# Swapping side chains on a nanobody against an extradiol dioxygenase

The target was an extradiol ring-cleavage dioxygenase from Actinomycetota, possibly a single domain of it.

Target sequence: MSLDRFNPDLAVHRLVQELKRDRILREEFERDPAAVAERSGLSAAEVAAIRGRDFKALFELGMHPFLLGQLSRLIFGTTEGTATSAAAEALVASLRGEDAPAS

Starting nanobody, numbered sequentially along the chain: EVQLVESGGGLVQPGGSLRLSCAASGRTSSLDDMGWFRQAPGQEREFVALIDLYVGITDYSDSAKGRFTISRDNAKNTVYLQMNSLKPEDTGVYFCAAMSYRPRLTEYWGQGTQVTVSS

Co-folded model of the target and the binder:
Amino acid sequence: MSLDRFNPDLAVHRLVQELKRDRILREEFERDPAAVAERSGLSAAEVAAIRGRDFKALFELGMHPFLLGQLSRLIFGTTEGTATSAAAEALVASLRGEDAPAS
Amino acid sequence: EVQLVESGGGLVQPGGSLRLSCAASGRTSSLDDMGWFRQAPGQEREFVALIDLYVGITDYSDSAKGRFTISRDNAKNTVYLQMNSLKPEDTGVYFCAAMSYRPRLTEYWGQGTQVTVSS
């Protein structure tokens, strides 16, 4: 995957960092992800993707693969120091079509 | 502006170990994540590991899990990649990467350090 396909101005990039560093914000996000996303300045498309846990939509909006994996961990509620980004990495690989040889 | 300098690469036999270092300098207080990518000849750069510089959460590629460990020395603005049980398929140039997410996502890259795993 090319790292130059991401949108550097995508607001969800900043939201992920805030969620990693602020437990109270994470708790609010769990209760109402759309409200937190709107308050953080995310676009309507980003908010809809977060509400629906639509990682493909976030990828298509230009979310960086590093942050897509970290967001999946935040959404699935992993404990501190336990990273389970394999599901998000598998999703990102699937979105790139690497496991669809259909020749 | 941030500069990244990798070191610790070299030639090692299969099953061996190497420890890579990446020292960050410049406006390092703006950095949010640091990590490692690698690139074999004729291949695209692939993710290896990352560490969050504030809370210390780590993440690894499937090929790195169980064999590689990323760590950080906060006082030195340096991250390390301990690579154990090295295999020939780990051969490549290892690049340090750092990310700043405010106000917009910015990537910083080192020049790379060669790791060769060969009998």

All structures and binding outcomes here were predicted by computer, not measured.

## 1. Tyrosine 54 to phenylalanine

All told, swapping tyrosine 54 to phenylalanine in CDR2 left predicted binding about the same. The tyrosine had rested against the target's Arg21, but the variant could not be placed reliably, so the phenylalanine's contacts were unknown. The starting nanobody remained the working design.

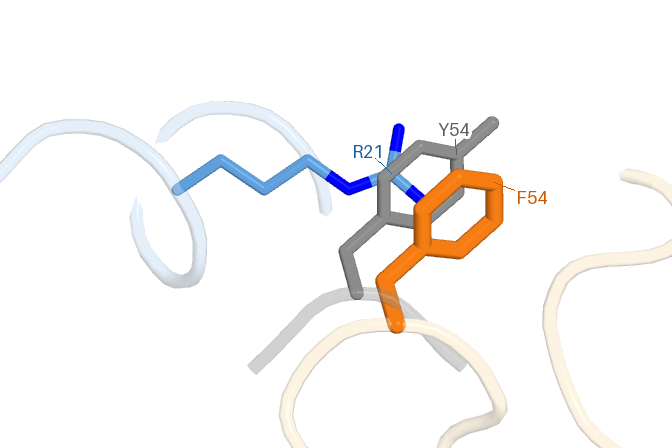
Tyrosine 54 to phenylalanine beside the target's Arg21, with the old side chain gray, the new one orange and target residues blue. Throughout, dashed lines are the polar contacts of just the one model drawn; the text goes by what most predictions agree on, which may be fewer bonds.

## 2. Isoleucine 57 to proline

The predicted binding call for isoleucine 57 to proline, in CDR2, was essentially no change. The isoleucine had leaned on the target's Arg73, whereas proline found no lasting partner, and the binder's Asp32 slipped off the target's Gln17. Those contacts apparently mattered little at this stage. The swap was not kept.

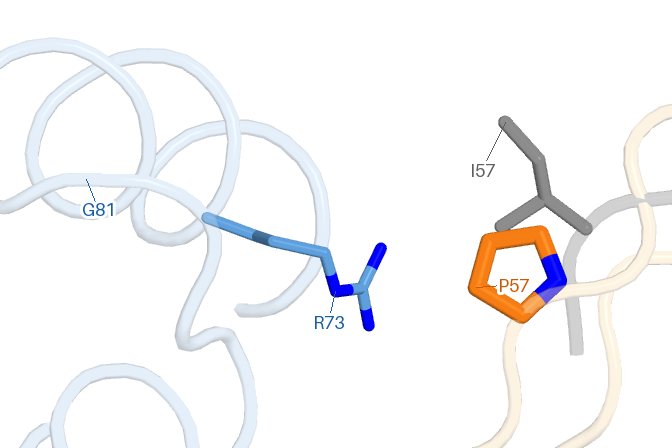
Isoleucine 57 to proline, with the target's Arg73 and Gly81.

## 3. Glutamate 107 to tyrosine

Glutamate 107 to tyrosine, in CDR3, was strongly favorable for predicted binding and gave a new working design. Tyrosine kept the hydrogen bond to the target's His64 and lay against its Leu3 instead of Phe6.

The nanobody also repositioned. Its Tyr54 gained a hydrogen bond to the target's Arg21 and its Val55 met the target's Lys20, while its Asp52 lost a salt bridge to that lysine. The binder's Leu105 left the target's His13, and its Asp62 drew away from the target's similarly charged Glu89. The benefit may have come from this wider rearrangement as much as from the ring itself.

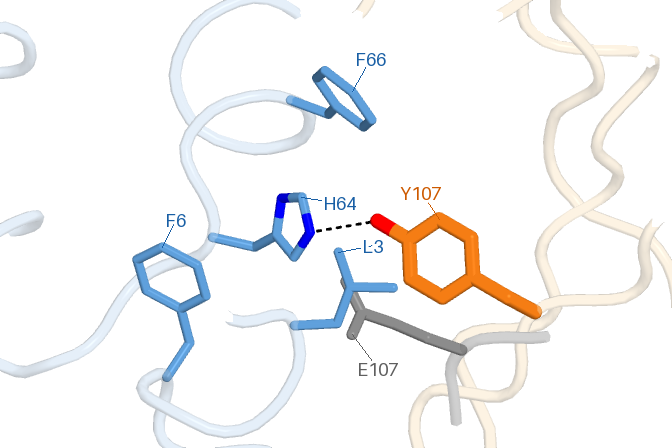
Glutamate 107 to tyrosine, with the target's Leu3, Phe6, His64 and Phe66.

## 4. Aspartate 33 to arginine

Predicted binding was severely impaired by aspartate 33 to arginine in CDR1, and the swap was dropped. The aspartate had formed a salt bridge with the target's Lys20 and a hydrogen bond with its Gln70. No dependable arrangement emerged for the variant, but a long positive side chain facing lysine would plausibly replace attraction with repulsion.

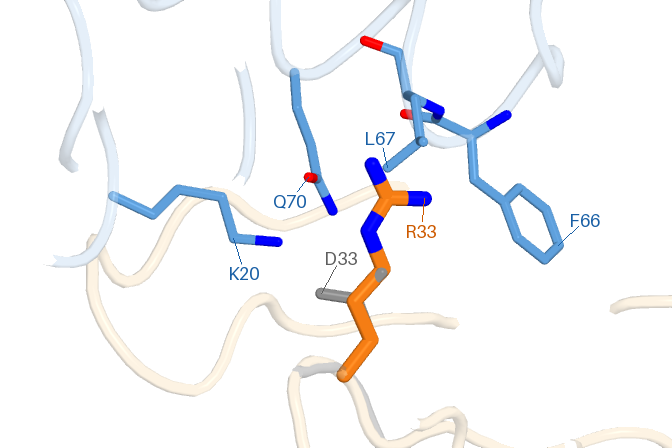
Aspartate 33 to arginine, laid onto the earlier design's pose, with the target's Lys20, Phe66, Leu67 and Gln70.

## 5. Tyrosine 107 to isoleucine

The tyrosine 107 to isoleucine variant was predicted to bind far more weakly, so tyrosine stayed. Isoleucine touched the target's Phe6 and His64 but could not hydrogen-bond to the histidine. The binder's Tyr54 and Val55 also came away from the target's Lys20, losses that a new salt bridge from the binder's Asp59 to the target's Arg73 apparently failed to offset.

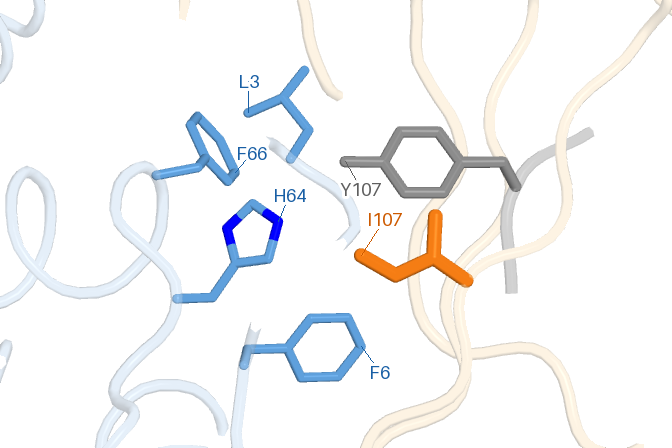
Tyrosine 107 to isoleucine, with the target's Leu3, Phe6, His64 and Phe66.

## 6. Aspartate 52 to tyrosine

For aspartate 52 to tyrosine in CDR2, the computed call was a large loss, and the working design stood. The small, negative aspartate had nestled against the target's positive Lys20. A bulky neutral ring may have crowded that spot, though the variant's placement was too uncertain to tell.

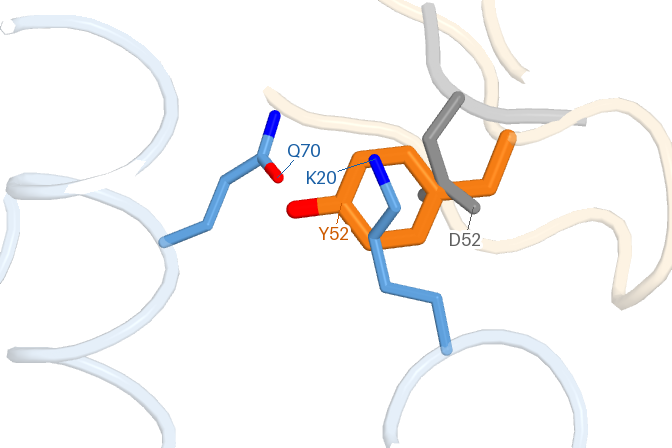
Aspartate 52 to tyrosine, with the target's Lys20 and Gln70.

## 7. Isoleucine 57 to glycine

Isoleucine 57 to glycine was highly unfavorable for modelled binding and was discarded. By now the isoleucine lay across the target's Gln70, Arg73 and Leu74, and glycine held none of them. The binder's Tyr54 lost its hydrogen bond to the target's Arg21, although its Asp52 regained the salt bridge to the target's Lys20. Proline may have been tolerated earlier because there was less packing to lose, or because it stiffens a loop where glycine loosens it.

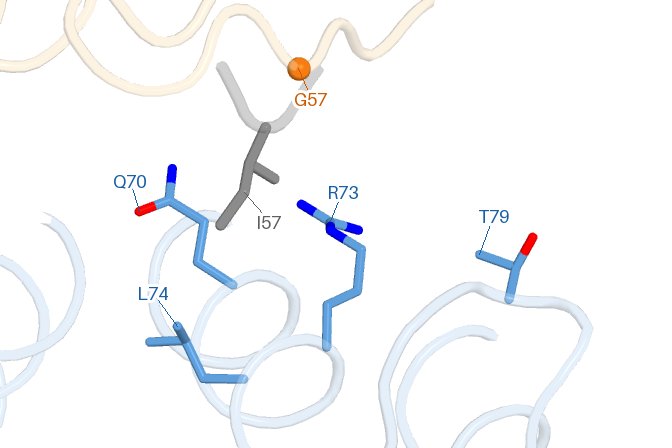
Isoleucine 57 to glycine, with the target's Gln70, Arg73, Leu74 and Thr79.

## 8. Valine 55 to threonine

Expected binding fell sharply with valine 55 to threonine in CDR2, so valine stayed. Both side chains sat against the target's Lys20, but threonine replaces a methyl with a hydroxyl, probably a poorer match for lysine's hydrocarbon stem. The binder's Tyr54 lost its hydrogen bond to the target's Arg21, and its Ile57 left the target's Arg73. The salt bridge from the binder's Asp52 returned without rescuing the variant.

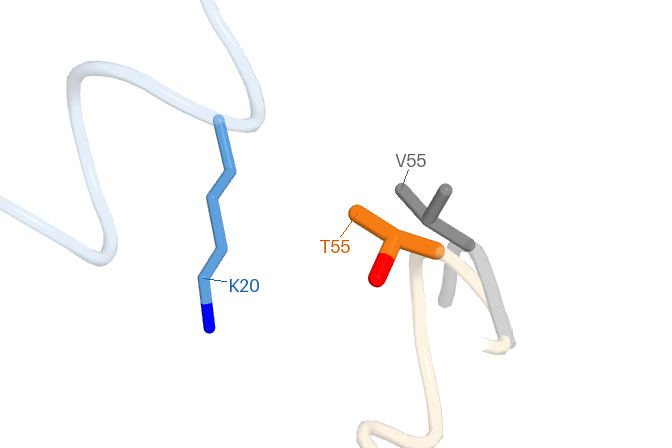
Valine 55 to threonine, with the old binder laid onto the new pose, beside the target's Lys20.

## 9. Tyrosine 54 to phenylalanine

On the Tyr107 background, the tyrosine 54 to phenylalanine variant was predicted to bind more strongly, and it became the working design. The ring still covered the target's Lys20 and Arg21, giving up only the hydrogen bond to the arginine. That bond looked dispensable, but the contacts did not explain the gain from a swap that had been neutral in the starting design.

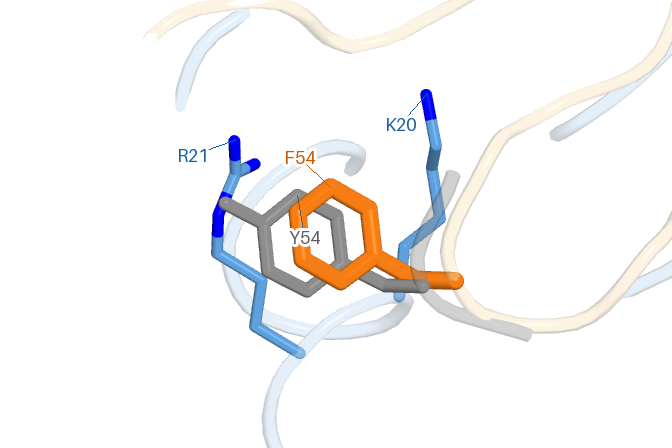
Tyrosine 54 to phenylalanine, with the target's Lys20 and Arg21.

## 10. Isoleucine 57 to tyrosine

The modelled verdict on isoleucine 57 to tyrosine was a loss, and isoleucine was retained. Tyrosine reached the target's Gln70 and Arg73 but missed its Leu74, and the nanobody moved. The binder's framework residues Phe37 and Phe47 left the target's Phe66, which instead met the binder's Asp33 and Asp52. Trading aromatic neighbors for charged ones likely suited that ring poorly, even with the salt bridge to the target's Lys20 restored.

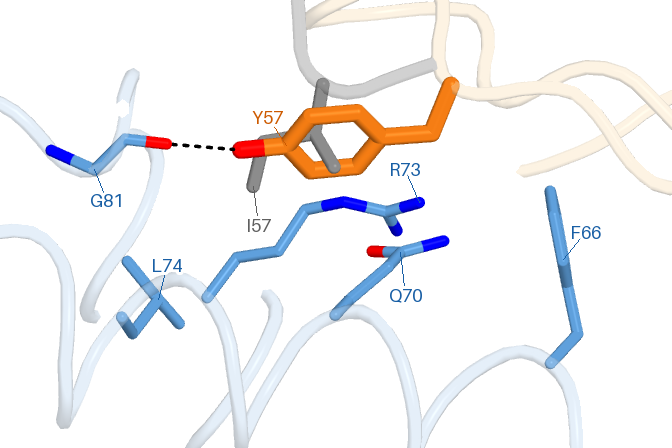
Isoleucine 57 to tyrosine, with the target's Phe66, Gln70, Arg73, Leu74 and Gly81.

## 11. Leucine 31 to methionine

Leucine 31 to methionine, in CDR1, was neutral for predicted binding and was not adopted. Both residues only grazed the target's Arg21, so exchanging one greasy side chain for another probably had little to act on.

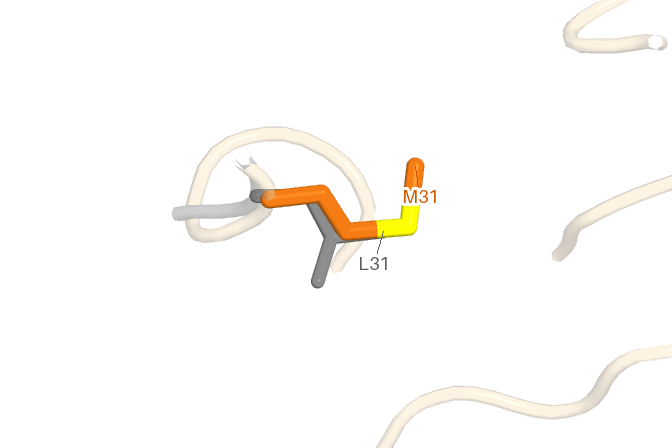
Leucine 31 to methionine, with no target residue near enough to draw.

## 12. Arginine 102 to isoleucine

Computed binding improved with arginine 102 to isoleucine in CDR3, and this swap joined the working design. Arginine had lain against the target's Gln17, while isoleucine settled onto its His13 and Arg14. That helix is rich in positive residues, so removing a positive charge while adding nonpolar packing was a plausible source of the gain.

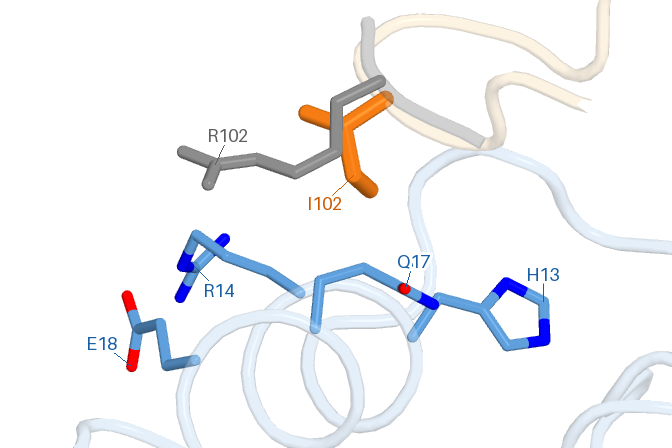
Arginine 102 to isoleucine, with the target's His13, Arg14, Gln17 and Glu18.

## 13. Phenylalanine 54 to isoleucine

Overall, the phenylalanine 54 to isoleucine variant was expected to bind much more weakly and was set aside. Isoleucine still reached the target's Lys20 and Arg21, but the nanobody shifted and its Val55 lost the target's Arg26. Greasiness alone seemed insufficient here: a flat aromatic face may lie better along these long, positive side chains.

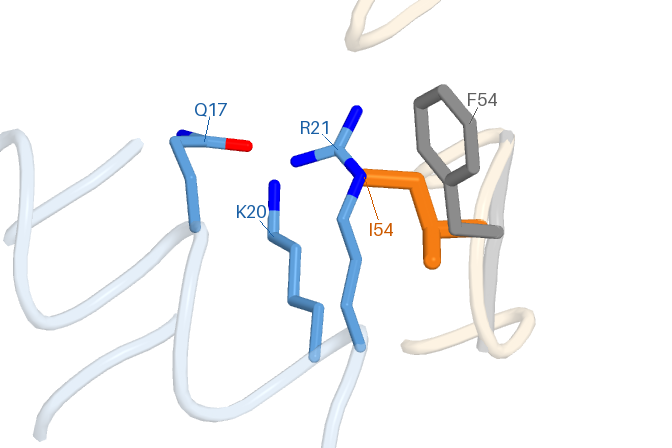
Phenylalanine 54 to isoleucine, with the old binder laid onto the new pose, beside the target's Gln17, Lys20 and Arg21.

## 14. Isoleucine 102 to alanine

The prediction for isoleucine 102 to alanine was a loss of binding, so isoleucine remained. Alanine gave up the target's His13 and Arg14 and made no persistent contact. Since both residues are uncharged, this suggested that isoleucine contributed through its packing, beyond simply replacing arginine's charge.

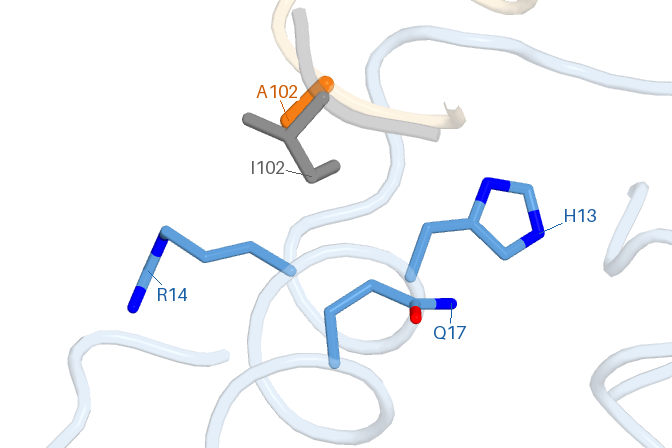
Isoleucine 102 to alanine, with the target's His13, Arg14 and Gln17.

## 15. Leucine 105 to histidine

Leucine 105 to histidine, in CDR3, was unfavorable for computed binding and was not carried forward. Leucine had only brushed the target's His64, whereas histidine pressed against its Phe6, Pro8, His13 and His64 as the binder changed position. The broader contact did not account for the decline, though tucking a polar ring into a partly nonpolar patch may have been costly.

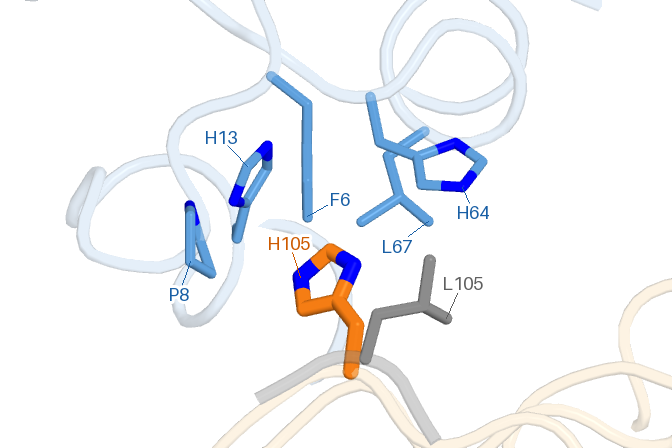
Leucine 105 to histidine, with the target's Phe6, Pro8, His13, His64 and Leu67.

## 16. Phenylalanine 54 to tyrosine

Predicted binding was preserved under phenylalanine 54 to tyrosine, and the working design kept phenylalanine. Tyrosine covered the target's Lys20 and Arg21 and restored the hydrogen bond to the arginine, to no evident benefit. Across these variants the ring seemed to matter most, with phenylalanine's edge depending on the surrounding sequence.

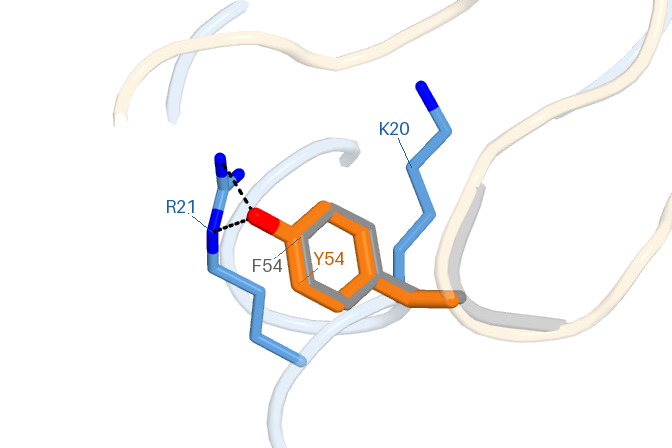
Phenylalanine 54 to tyrosine, with the target's Lys20 and Arg21.

## 17. Tyrosine 107 to aspartate

On balance, the tyrosine 107 to aspartate variant was predicted to bind no differently, and tyrosine stayed. The ring by now only skimmed the target's His64 and Phe66; aspartate made no stable contact, and the nanobody shifted. The position may have grown less important as other swaps accumulated, so its earlier sensitivity did not amount to a fixed need for tyrosine.

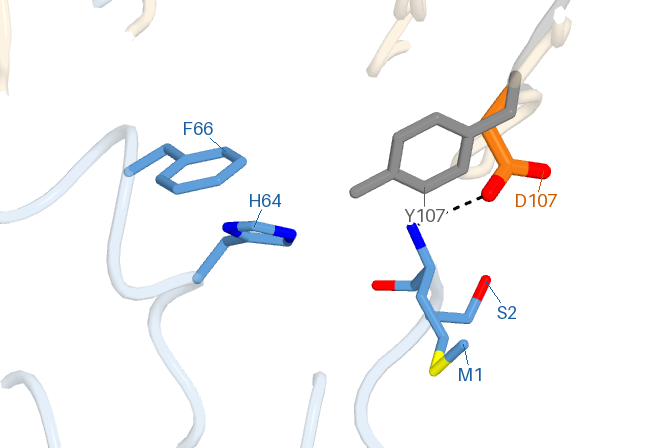
Tyrosine 107 to aspartate, with the target's Met1, Ser2, His64 and Phe66.

## 18. Serine 30 to leucine

The computed call for serine 30 to leucine, in CDR1, was no real change, and the swap was left out. Serine had been at the fringe of the target's Arg21, and leucine found nothing to hold. The binder's Val55 and Ile57 picked up the target's Thr79 without apparent effect.

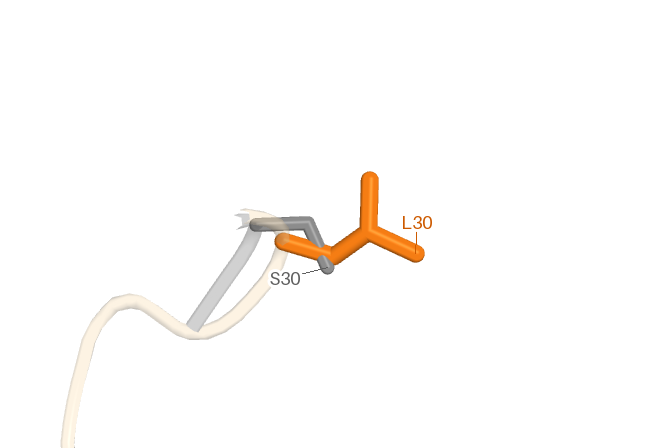
Serine 30 to leucine, with no target residue within drawing range.

## 19. Proline 103 to valine

Proline 103 to valine, in CDR3, was unfavorable for predicted binding, so proline was kept. It had made only glancing contact with the target's Pro8, and valine made none that lasted. The nanobody shifted, bringing its Leu105 onto the target's His64 but pulling its Ile102 off the target's His13 and Arg14. Proline's rigid backbone may have held that neighboring isoleucine in place.

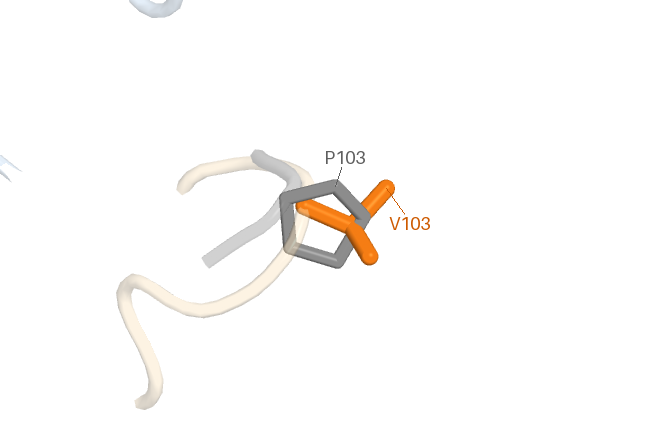
Proline 103 to valine, with no target residue close enough to appear.

## What this target wants from a binder

The best design carried glutamate 107 to tyrosine, tyrosine 54 to phenylalanine and arginine 102 to isoleucine. It was predicted to bind far better than the start, with a confidently modelled interface.

Final nanobody: EVQLVESGGGLVQPGGSLRLSCAASGRTSSLDDMGWFRQAPGQEREFVALIDLFVGITDYSDSAKGRFTISRDNAKNTVYLQMNSLKPEDTGVYFCAAMSYIPRLTYYWGQGTQVTVSS

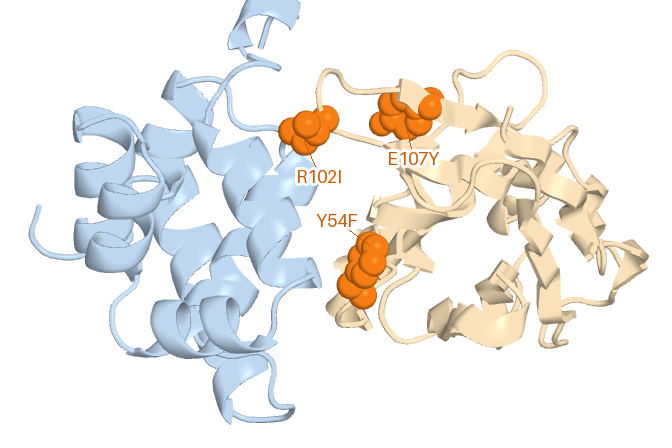
The final complex, with the target pale blue, the binder pale orange and the side chains that differ from the start as orange spheres.

The predictions favored meeting the target's Lys20 and Arg21 with both negative charge and nonpolar packing. The binder's Asp33 and Asp32 supplied the respective salt bridges, with its Asp52 also against the lysine. They favored an aromatic ring at binder position 54, valine at 55 and isoleucine at 57, which lay across the target's Gln70, Arg73, Leu74 and Thr78.

In CDR3, they favored a sizable nonpolar residue at 102 against the target's His13 and Arg14, followed by proline at 103 and leucine at 105. Tyrosine at 107 helped early but later appeared replaceable. The binder's Phe37, Phe47 and Leu50 surrounded the target's Phe66, and its Tyr101 met the target's Gln17 and Leu67, though none of these was swapped.

The predictions argued against arginine at binder position 33, a bulky ring at 52 or 57, isoleucine at 54 or 107, a hydroxyl at 55, and trimming 57 or 102 to a tiny residue. Extra contacts or a recovered salt bridge did not ensure stronger predicted binding, particularly when packing elsewhere was lost.